Researcher: A phenylalanine sits in a loop at this site on the ribosomal silencing factor RsfS, and our binder is a nanobody, numbered sequentially along its chain.

The target is: MQVEEIKSFINEKIDELKARDVLELDVSQKSSFTQCMLICSGNSKQHVRSIAKHVALEAKRSELEMVGIEGEDTGEWVLVDFGDVILHVMTDEQRDHYQIEKLWQ

The starting nanobody is: EVQLVESGGGLVQAGGSLGLSCSASGLTSRLRVMGWYRQAPGKQREFVARIYLDVIKDYADTVKGRFTISRDNAKNTVYLQMNSLKPEDTAVYYCSSSRLNGPPYWGQGTLVTVSS

Predicted starting complex, target first:
């Protein structure tokens, strides 16, 4: 599945659970790990976990291979890894702390 | 279980440079947080640098601008390039690996001595 198809899938699924403040970062010139980071916010640790779980479950149903998932047990910052796209689901507190988007500004 | 082996330590004069590397094996993942800590004699172990994935980097204030962390997932290796070294950088440097927000695993450490 190409990067654009992965991004479209993820955007649809996080929107279904009302993820906030979605940001897309093209990291292809800065990272050897991935091409794109999608970042979104949840209202709580439980909401963050629910968003990440929904994406992971729907990816399985759609035969989109997930390389890994990390951080689900805390719900503060969950990474869902699709290879060429990595989804970051974060609480507002974690997002303000790390300011990941500033790395590209 | 992850196993970590540091290398590259040694004696260097103040103002000099030294590169450390850490080879990881066992339960590795590109989603693991990799980092460096250090411990001078009689002092507590302190944070030096960490890297999330390969581009999200965090440094202790005392090393910002002088140290650079980087990572090669294909080699399961994390690096610390140390420039403009000072005698106060003398310490045993430990590689660390953790799950996101989890407790770290530690390597055995490599000694860096910076002479004045």

Modeller: The structures and all effects on binding are computed predictions, with nothing measured in an assay. Each design alters the parent sequence, meaning the best one so far.

Researcher: What do R30->K and L31->Y do in the binder's CDR1?

Modeller: The design scores below the parent sequence. Lysine keeps the salt bridge to target D81 but loses arginine's hydrogen bonds to the backbone of target F33 and G83. Tyrosine adds a hydrogen bond to D81 while giving up leucine's packing against target G68 and I69. Either trade could be responsible.

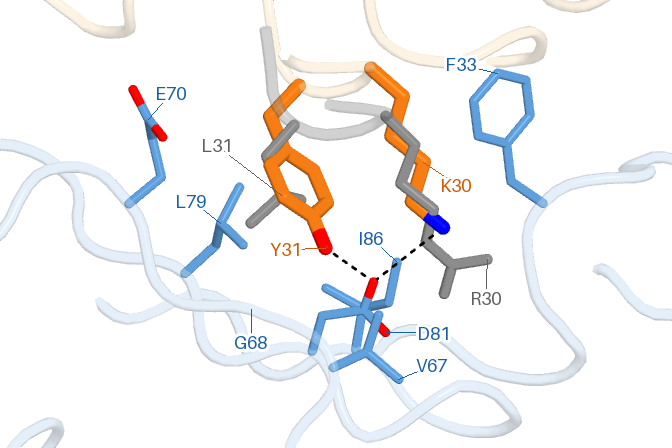
R30->K and L31->Y near target F33, E70 and D81, with old side chains gray, new ones orange and target residues blue. These views use one predicted model apiece and draw its polar contacts as dashes; the description keeps to bonds found in a majority of the models.

Researcher: And L31->F with D54->E in CDR2?

Modeller: That is a large predicted loss, with no reliable placement of the binder. In the parent sequence, L31 lies against target I69, E70 and L79, and D54 hydrogen-bonds to target loop residues S31 and S32. Both replacements are bigger, so crowding is one possibility.

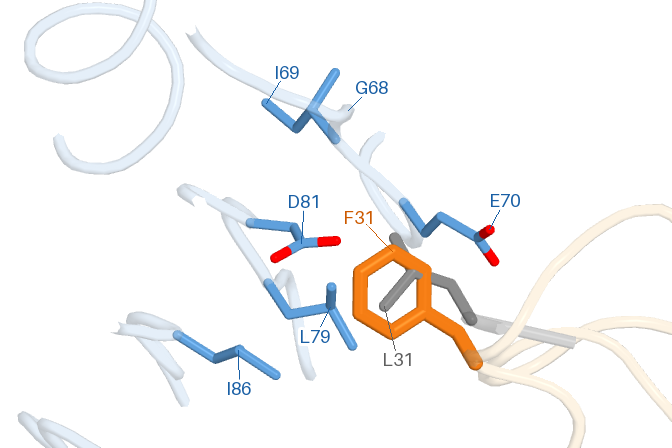
L31->F beside target I69, E70, L79 and D81.

Researcher: What about R30->H with L100->Q in CDR3?

Modeller: Computed binding goes down sharply, and the pose is uncertain. Histidine is shorter than arginine and mostly neutral, so probably a poor partner for target D81. Glutamine brings a polar amide where leucine covers the hydrophobic target residues W77 and L79.

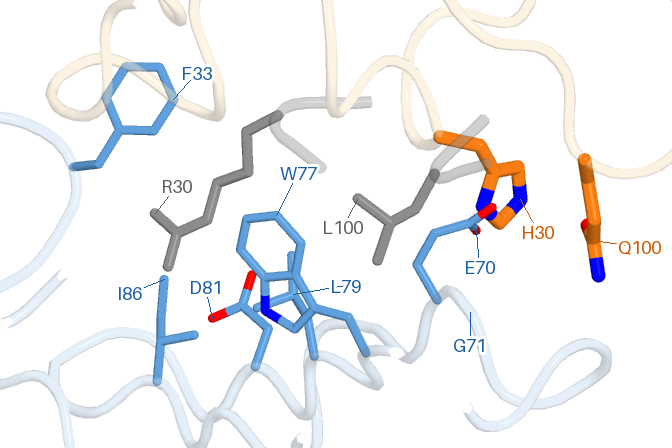
R30->H and L100->Q overlaid on the earlier pose, with target F33, W77, L79 and D81.

Researcher: How do D54->E and V55->I fare?

Modeller: They come out behind in the prediction. Each adds a carbon beside the target loop, where binder V55 touches target K30 and S31. Space may be tight there, but no dependable pose shows it.

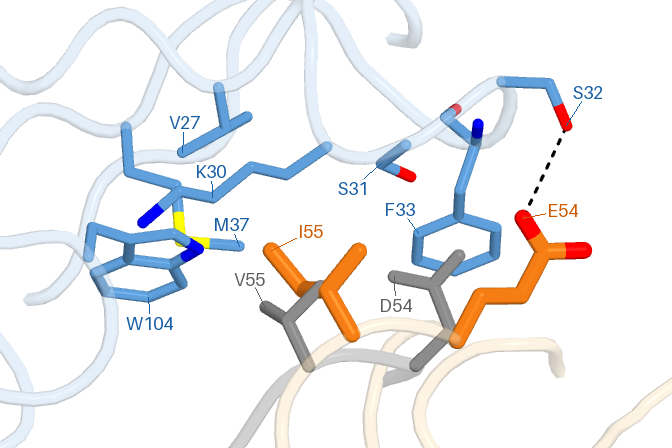
D54->E and V55->I near target K30, S31, S32 and W104.

Researcher: What happens with R32->K in CDR1 and Y52->L in CDR2?

Modeller: A predicted gain, and both changes carry forward. Leucine gives up tyrosine's hydrogen bond to target Y98 and rests on target W77 and L79, which plausibly suit an aliphatic side chain. Lysine grazes target E70, where arginine has no stable contact. Binder R99 also gains a salt bridge to target D73, and binder N101 a hydrogen bond to target E76, so the benefit may be partly indirect.

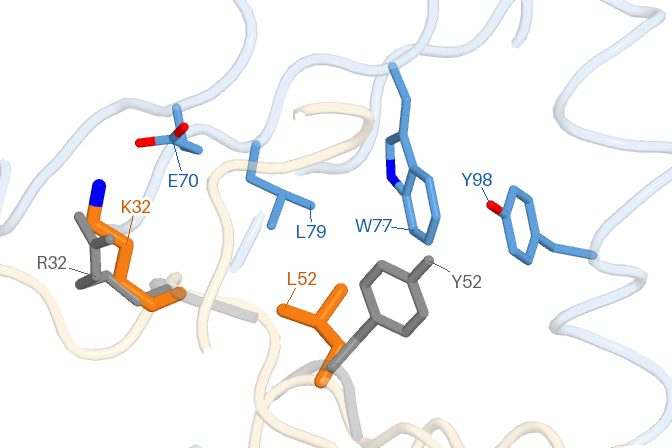
Y52->L and R32->K with target E70, W77, L79 and Y98.

Researcher: From there, what about L52->R and L53->G?

Modeller: The design scores far below the parent sequence and cannot be placed with confidence. Arginine brings charge to the hydrophobic target pair W77 and L79, and glycine removes the side chain that meets target F33 and I86. Both probably cost nonpolar packing.

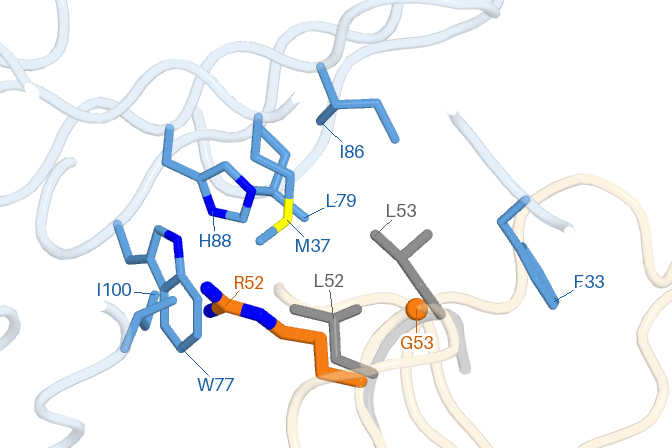
L52->R and L53->G overlaid on the earlier pose, with target F33, W77, L79 and I86.

Researcher: And I56->E in CDR2 with R99->K in CDR3?

Modeller: Computed binding goes down. Isoleucine sits among target M37, I100 and L103, whereas glutamate reaches only L103, as might be expected of a charge in a greasy patch. Lysine loses arginine's salt bridges to target E70 and D73, although binder K32 now pairs with E70.

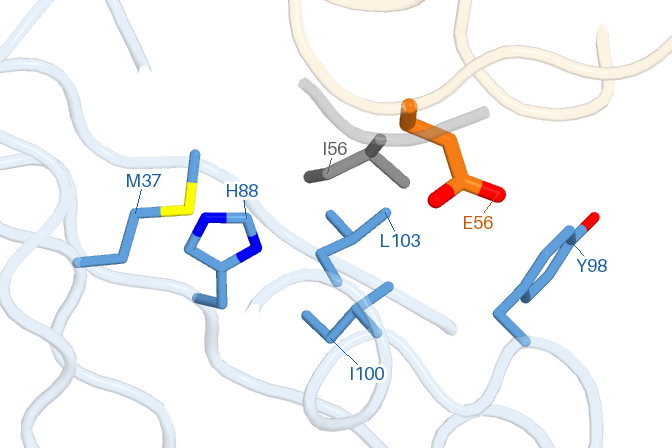
I56->E near target M37, I100 and L103.

Researcher: What do L31->S and, in CDR2, R50->E give?

Modeller: A predicted loss. Small, polar serine keeps only target L79 from leucine's packing partners. Glutamate gains a hydrogen bond to target Y98, but binder R99 and L100 lose their polar links to target E70. The lost contacts seem to outweigh the new ones.

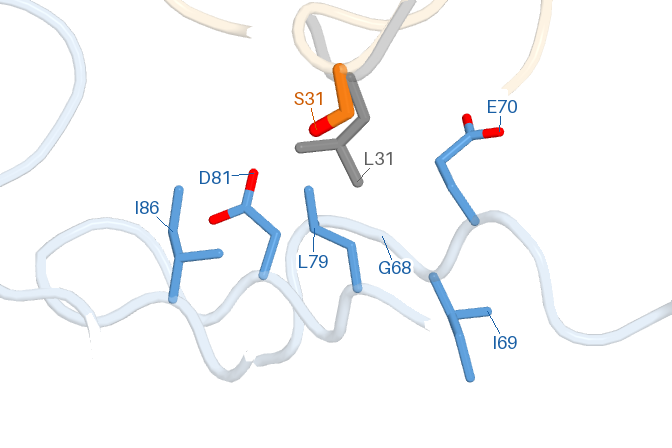
L31->S beside target I69, E70, L79 and D81.

Researcher: How about L53->I and V55->N?

Modeller: This design comes out far behind in the prediction. The binder shifts, and neither new residue holds a stable contact, so packing on target F33, I86, K30 and W104 from these positions disappears. Binder R30 also lets go of F33. Isoleucine's branching near the backbone or asparagine's polarity could be the cause.

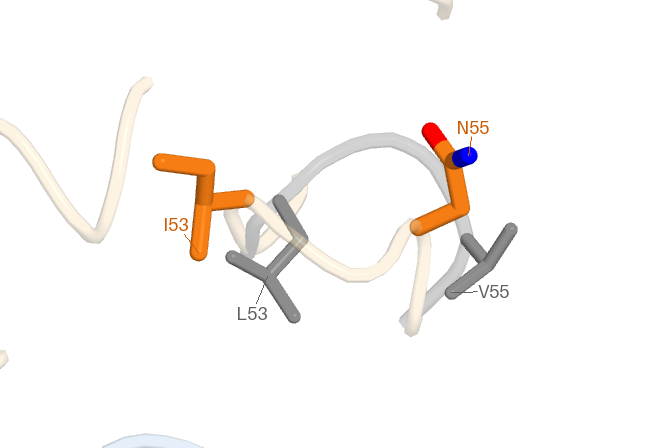
L53->I and V55->N, with the old binder superimposed on the new pose.

Researcher: In CDR3, what about L100->M and N101->L?

Modeller: Computed binding is about level, and the parent sequence stays. Methionine covers target W77 and L79 much as leucine does. At binder position 101, packing replaces hydrogen bonds to target E76 and Q94. This area may accept either chemistry, or the effects may cancel.

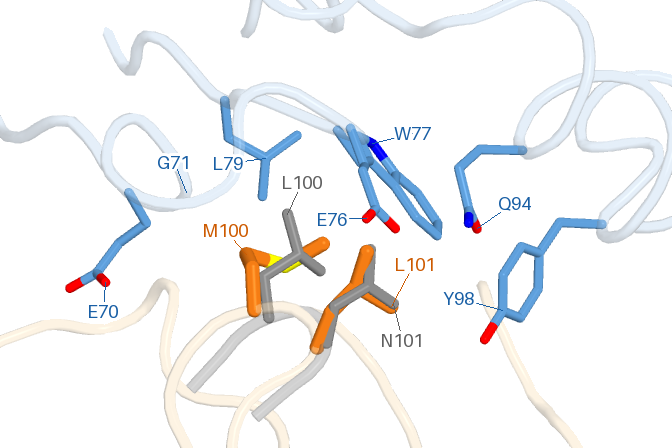
L100->M and N101->L with target E76, W77, L79 and Q94.

Researcher: And L31->I with R50->K?

Modeller: It scores below the parent sequence. Lysine hydrogen-bonds to target Y98 and lies against it, where arginine only brushes it. However, isoleucine misses leucine's contact with target I69, and binder I56 loses target L103, which may offset that addition.

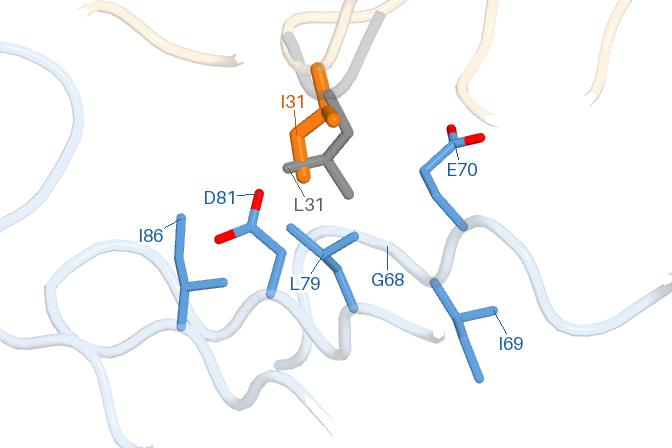
L31->I beside target I69, E70, L79 and D81.

Researcher: What does R50->K do alongside L52->V?

Modeller: Computed binding goes up, and this becomes the parent sequence. Lysine again engages target Y98, while the smaller valine keeps target W77 and releases L79. Binder K32 gains a salt bridge to target E70. Since the same lysine appears in a losing design, its Y98 contact does not guarantee a gain, and the credit belongs to the pair.

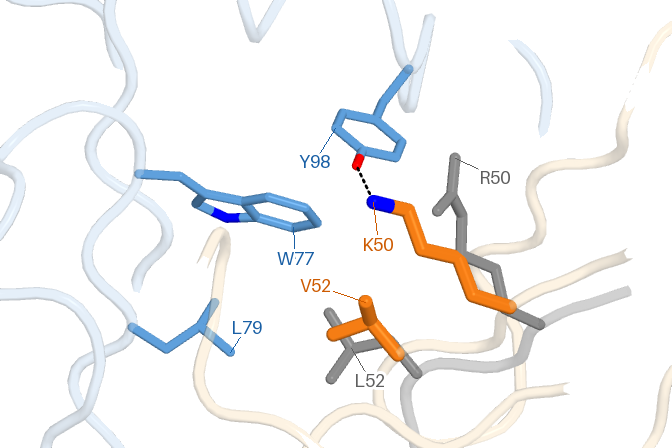
R50->K and L52->V with target W77, L79 and Y98.

Researcher: What about K50->R with D54->E?

Modeller: The predicted loss is large. Arginine gives up the hydrogen bond to target Y98. Glutamate still bonds to target S32 but no longer to S31, and binder R30 loses target F33 and D81. The longer acid may disturb how the neighbouring CDR1 sits.

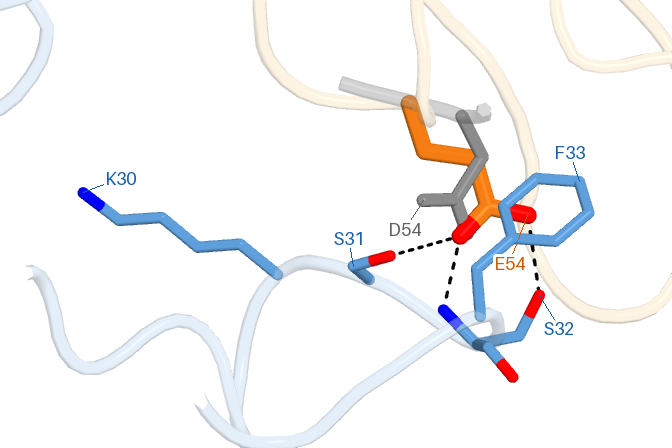
D54->E beside target S31, S32 and F33.

Researcher: And V52->Y with D54->E?

Modeller: That scores far below the parent sequence. Tyrosine reaches target W77 and L79, while glutamate again lacks the bond to target S31. In CDR1, L31 loses target G68 and I69, and K32 its salt bridge to target E70. Extra bulk in CDR2 may be felt across the interface.

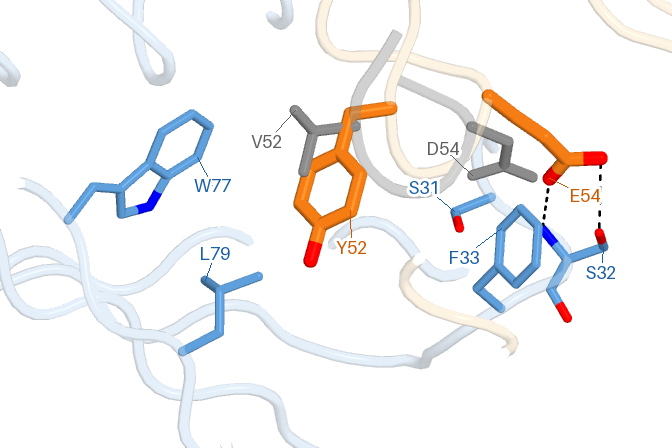
V52->Y and D54->E with target S31, S32, F33, W77 and L79.

Researcher: How does D54->E fare with L100->I?

Modeller: It falls far behind in the prediction. Here glutamate bonds to both target serines, so losing S31 cannot be the general explanation. Isoleucine loses target G71 and W77, and binder R30 again releases target F33 and D81. Every design with binder E54 so far loses, which suggests length matters, though that change never appears alone.

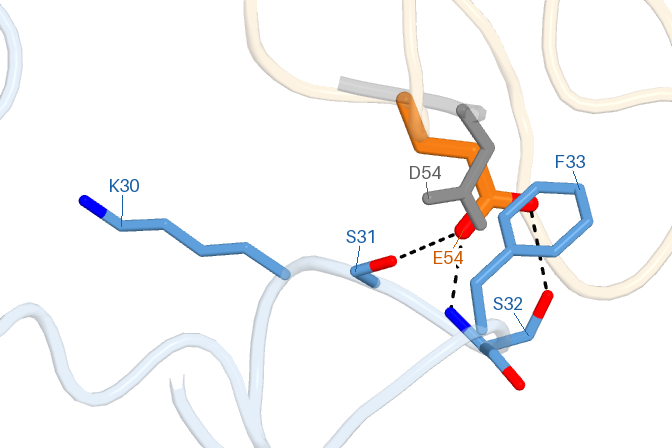
D54->E near target K30, S31, S32 and F33.

Researcher: What happens with L31->N and, in CDR2, K57->I?

Modeller: The design comes out ahead in the prediction, and both changes are kept. Their own contacts hardly explain it: asparagine only skims target F33, and isoleucine target Y98. The binder shifts, however, and its K32 now lies against target F33 and L79 and pairs with target D81, while its R30 loses F33 and D81. That rearrangement may be the source of the gain.

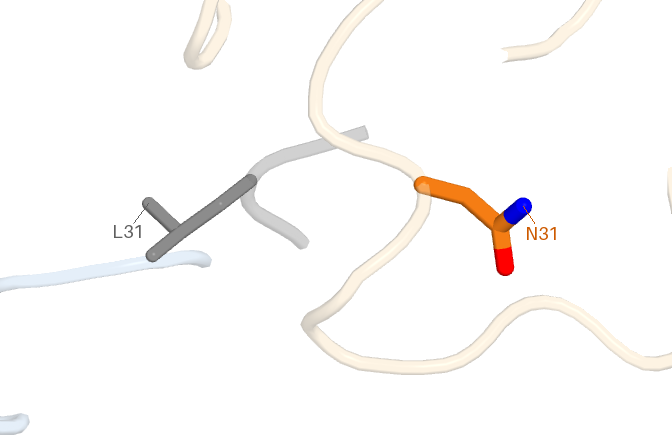
L31->N, with the old binder superimposed on the new pose.

Researcher: What about I56->Y and I57->Y?

Modeller: Computed binding goes down steeply. Binder Y56 keeps isoleucine's partners and adds target L103 and a hydrogen bond to target H88, while binder Y57 stays marginal. Elsewhere, binder K50 loses packing on target Y98, and binder L53 on target I86. The contacts don't readily explain so large a drop, though the ring may be too bulky.

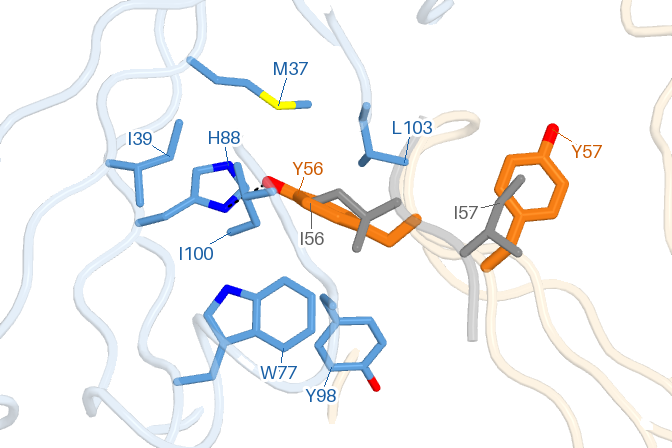
I56->Y and I57->Y with target M37, W77, H88, Y98 and I100.

Researcher: And D54->T with D58->Y, both in CDR2?

Modeller: A large predicted loss, without a trustworthy pose. In the parent sequence, D54 hydrogen-bonds to target S32, and D58 to target H97 while lying against Y98. Both short acids are replaced, so losing either set of bonds could matter.

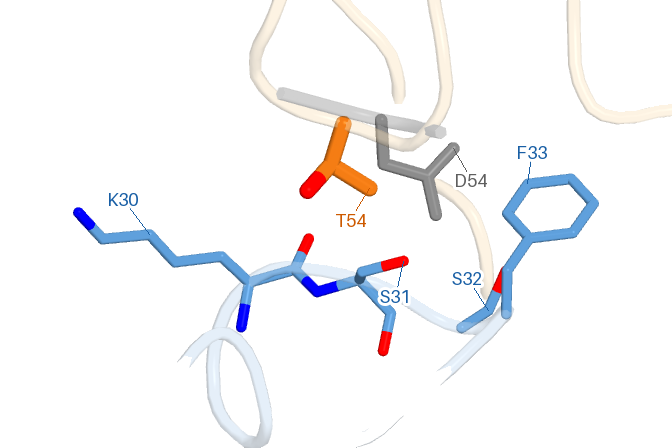
D54->T overlaid on the earlier pose, with target S31, S32 and F33.

Researcher: Which design is best overall?

Modeller: The one carrying L31->N, R32->K, R50->K, Y52->V and K57->I. It scores far above the start, and its predicted interface is confident.

Its sequence is: EVQLVESGGGLVQAGGSLGLSCSASGLTSRNKVMGWYRQAPGKQREFVAKIVLDVIIDYADTVKGRFTISRDNAKNTVYLQMNSLKPEDTAVYYCSSSRLNGPPYWGQGTLVTVSS

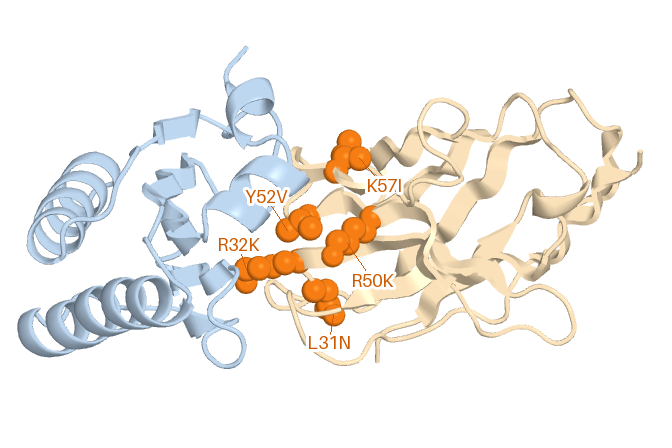
The final complex, with the target pale blue, the binder pale orange and side chains that differ from the start as orange spheres.

Researcher: So what does this target want from a binder?

Modeller: Because the changes come in pairs, preferences at single positions are inferences. The predictions favor aliphatic side chains over the hydrophobic surface: binder V52 and L100 on target W77, binder L53 on target F33 and I86, and binder V55 and I56 around target M37.

Around those, they favor matched polar partners: binder K32 and R99 for target E70, with K32 also reaching target D81, binder K50 for target Y98, and the short binder acids D54 and D58 for target S32 and H97 respectively.

They disfavor lengthening binder D54, putting charge at binder positions 52 or 56, replacing binder L53, and placing tyrosines at both 56 and 57. Added contacts alone do not ensure a predicted gain, so each change is best judged by what happens across the whole interface.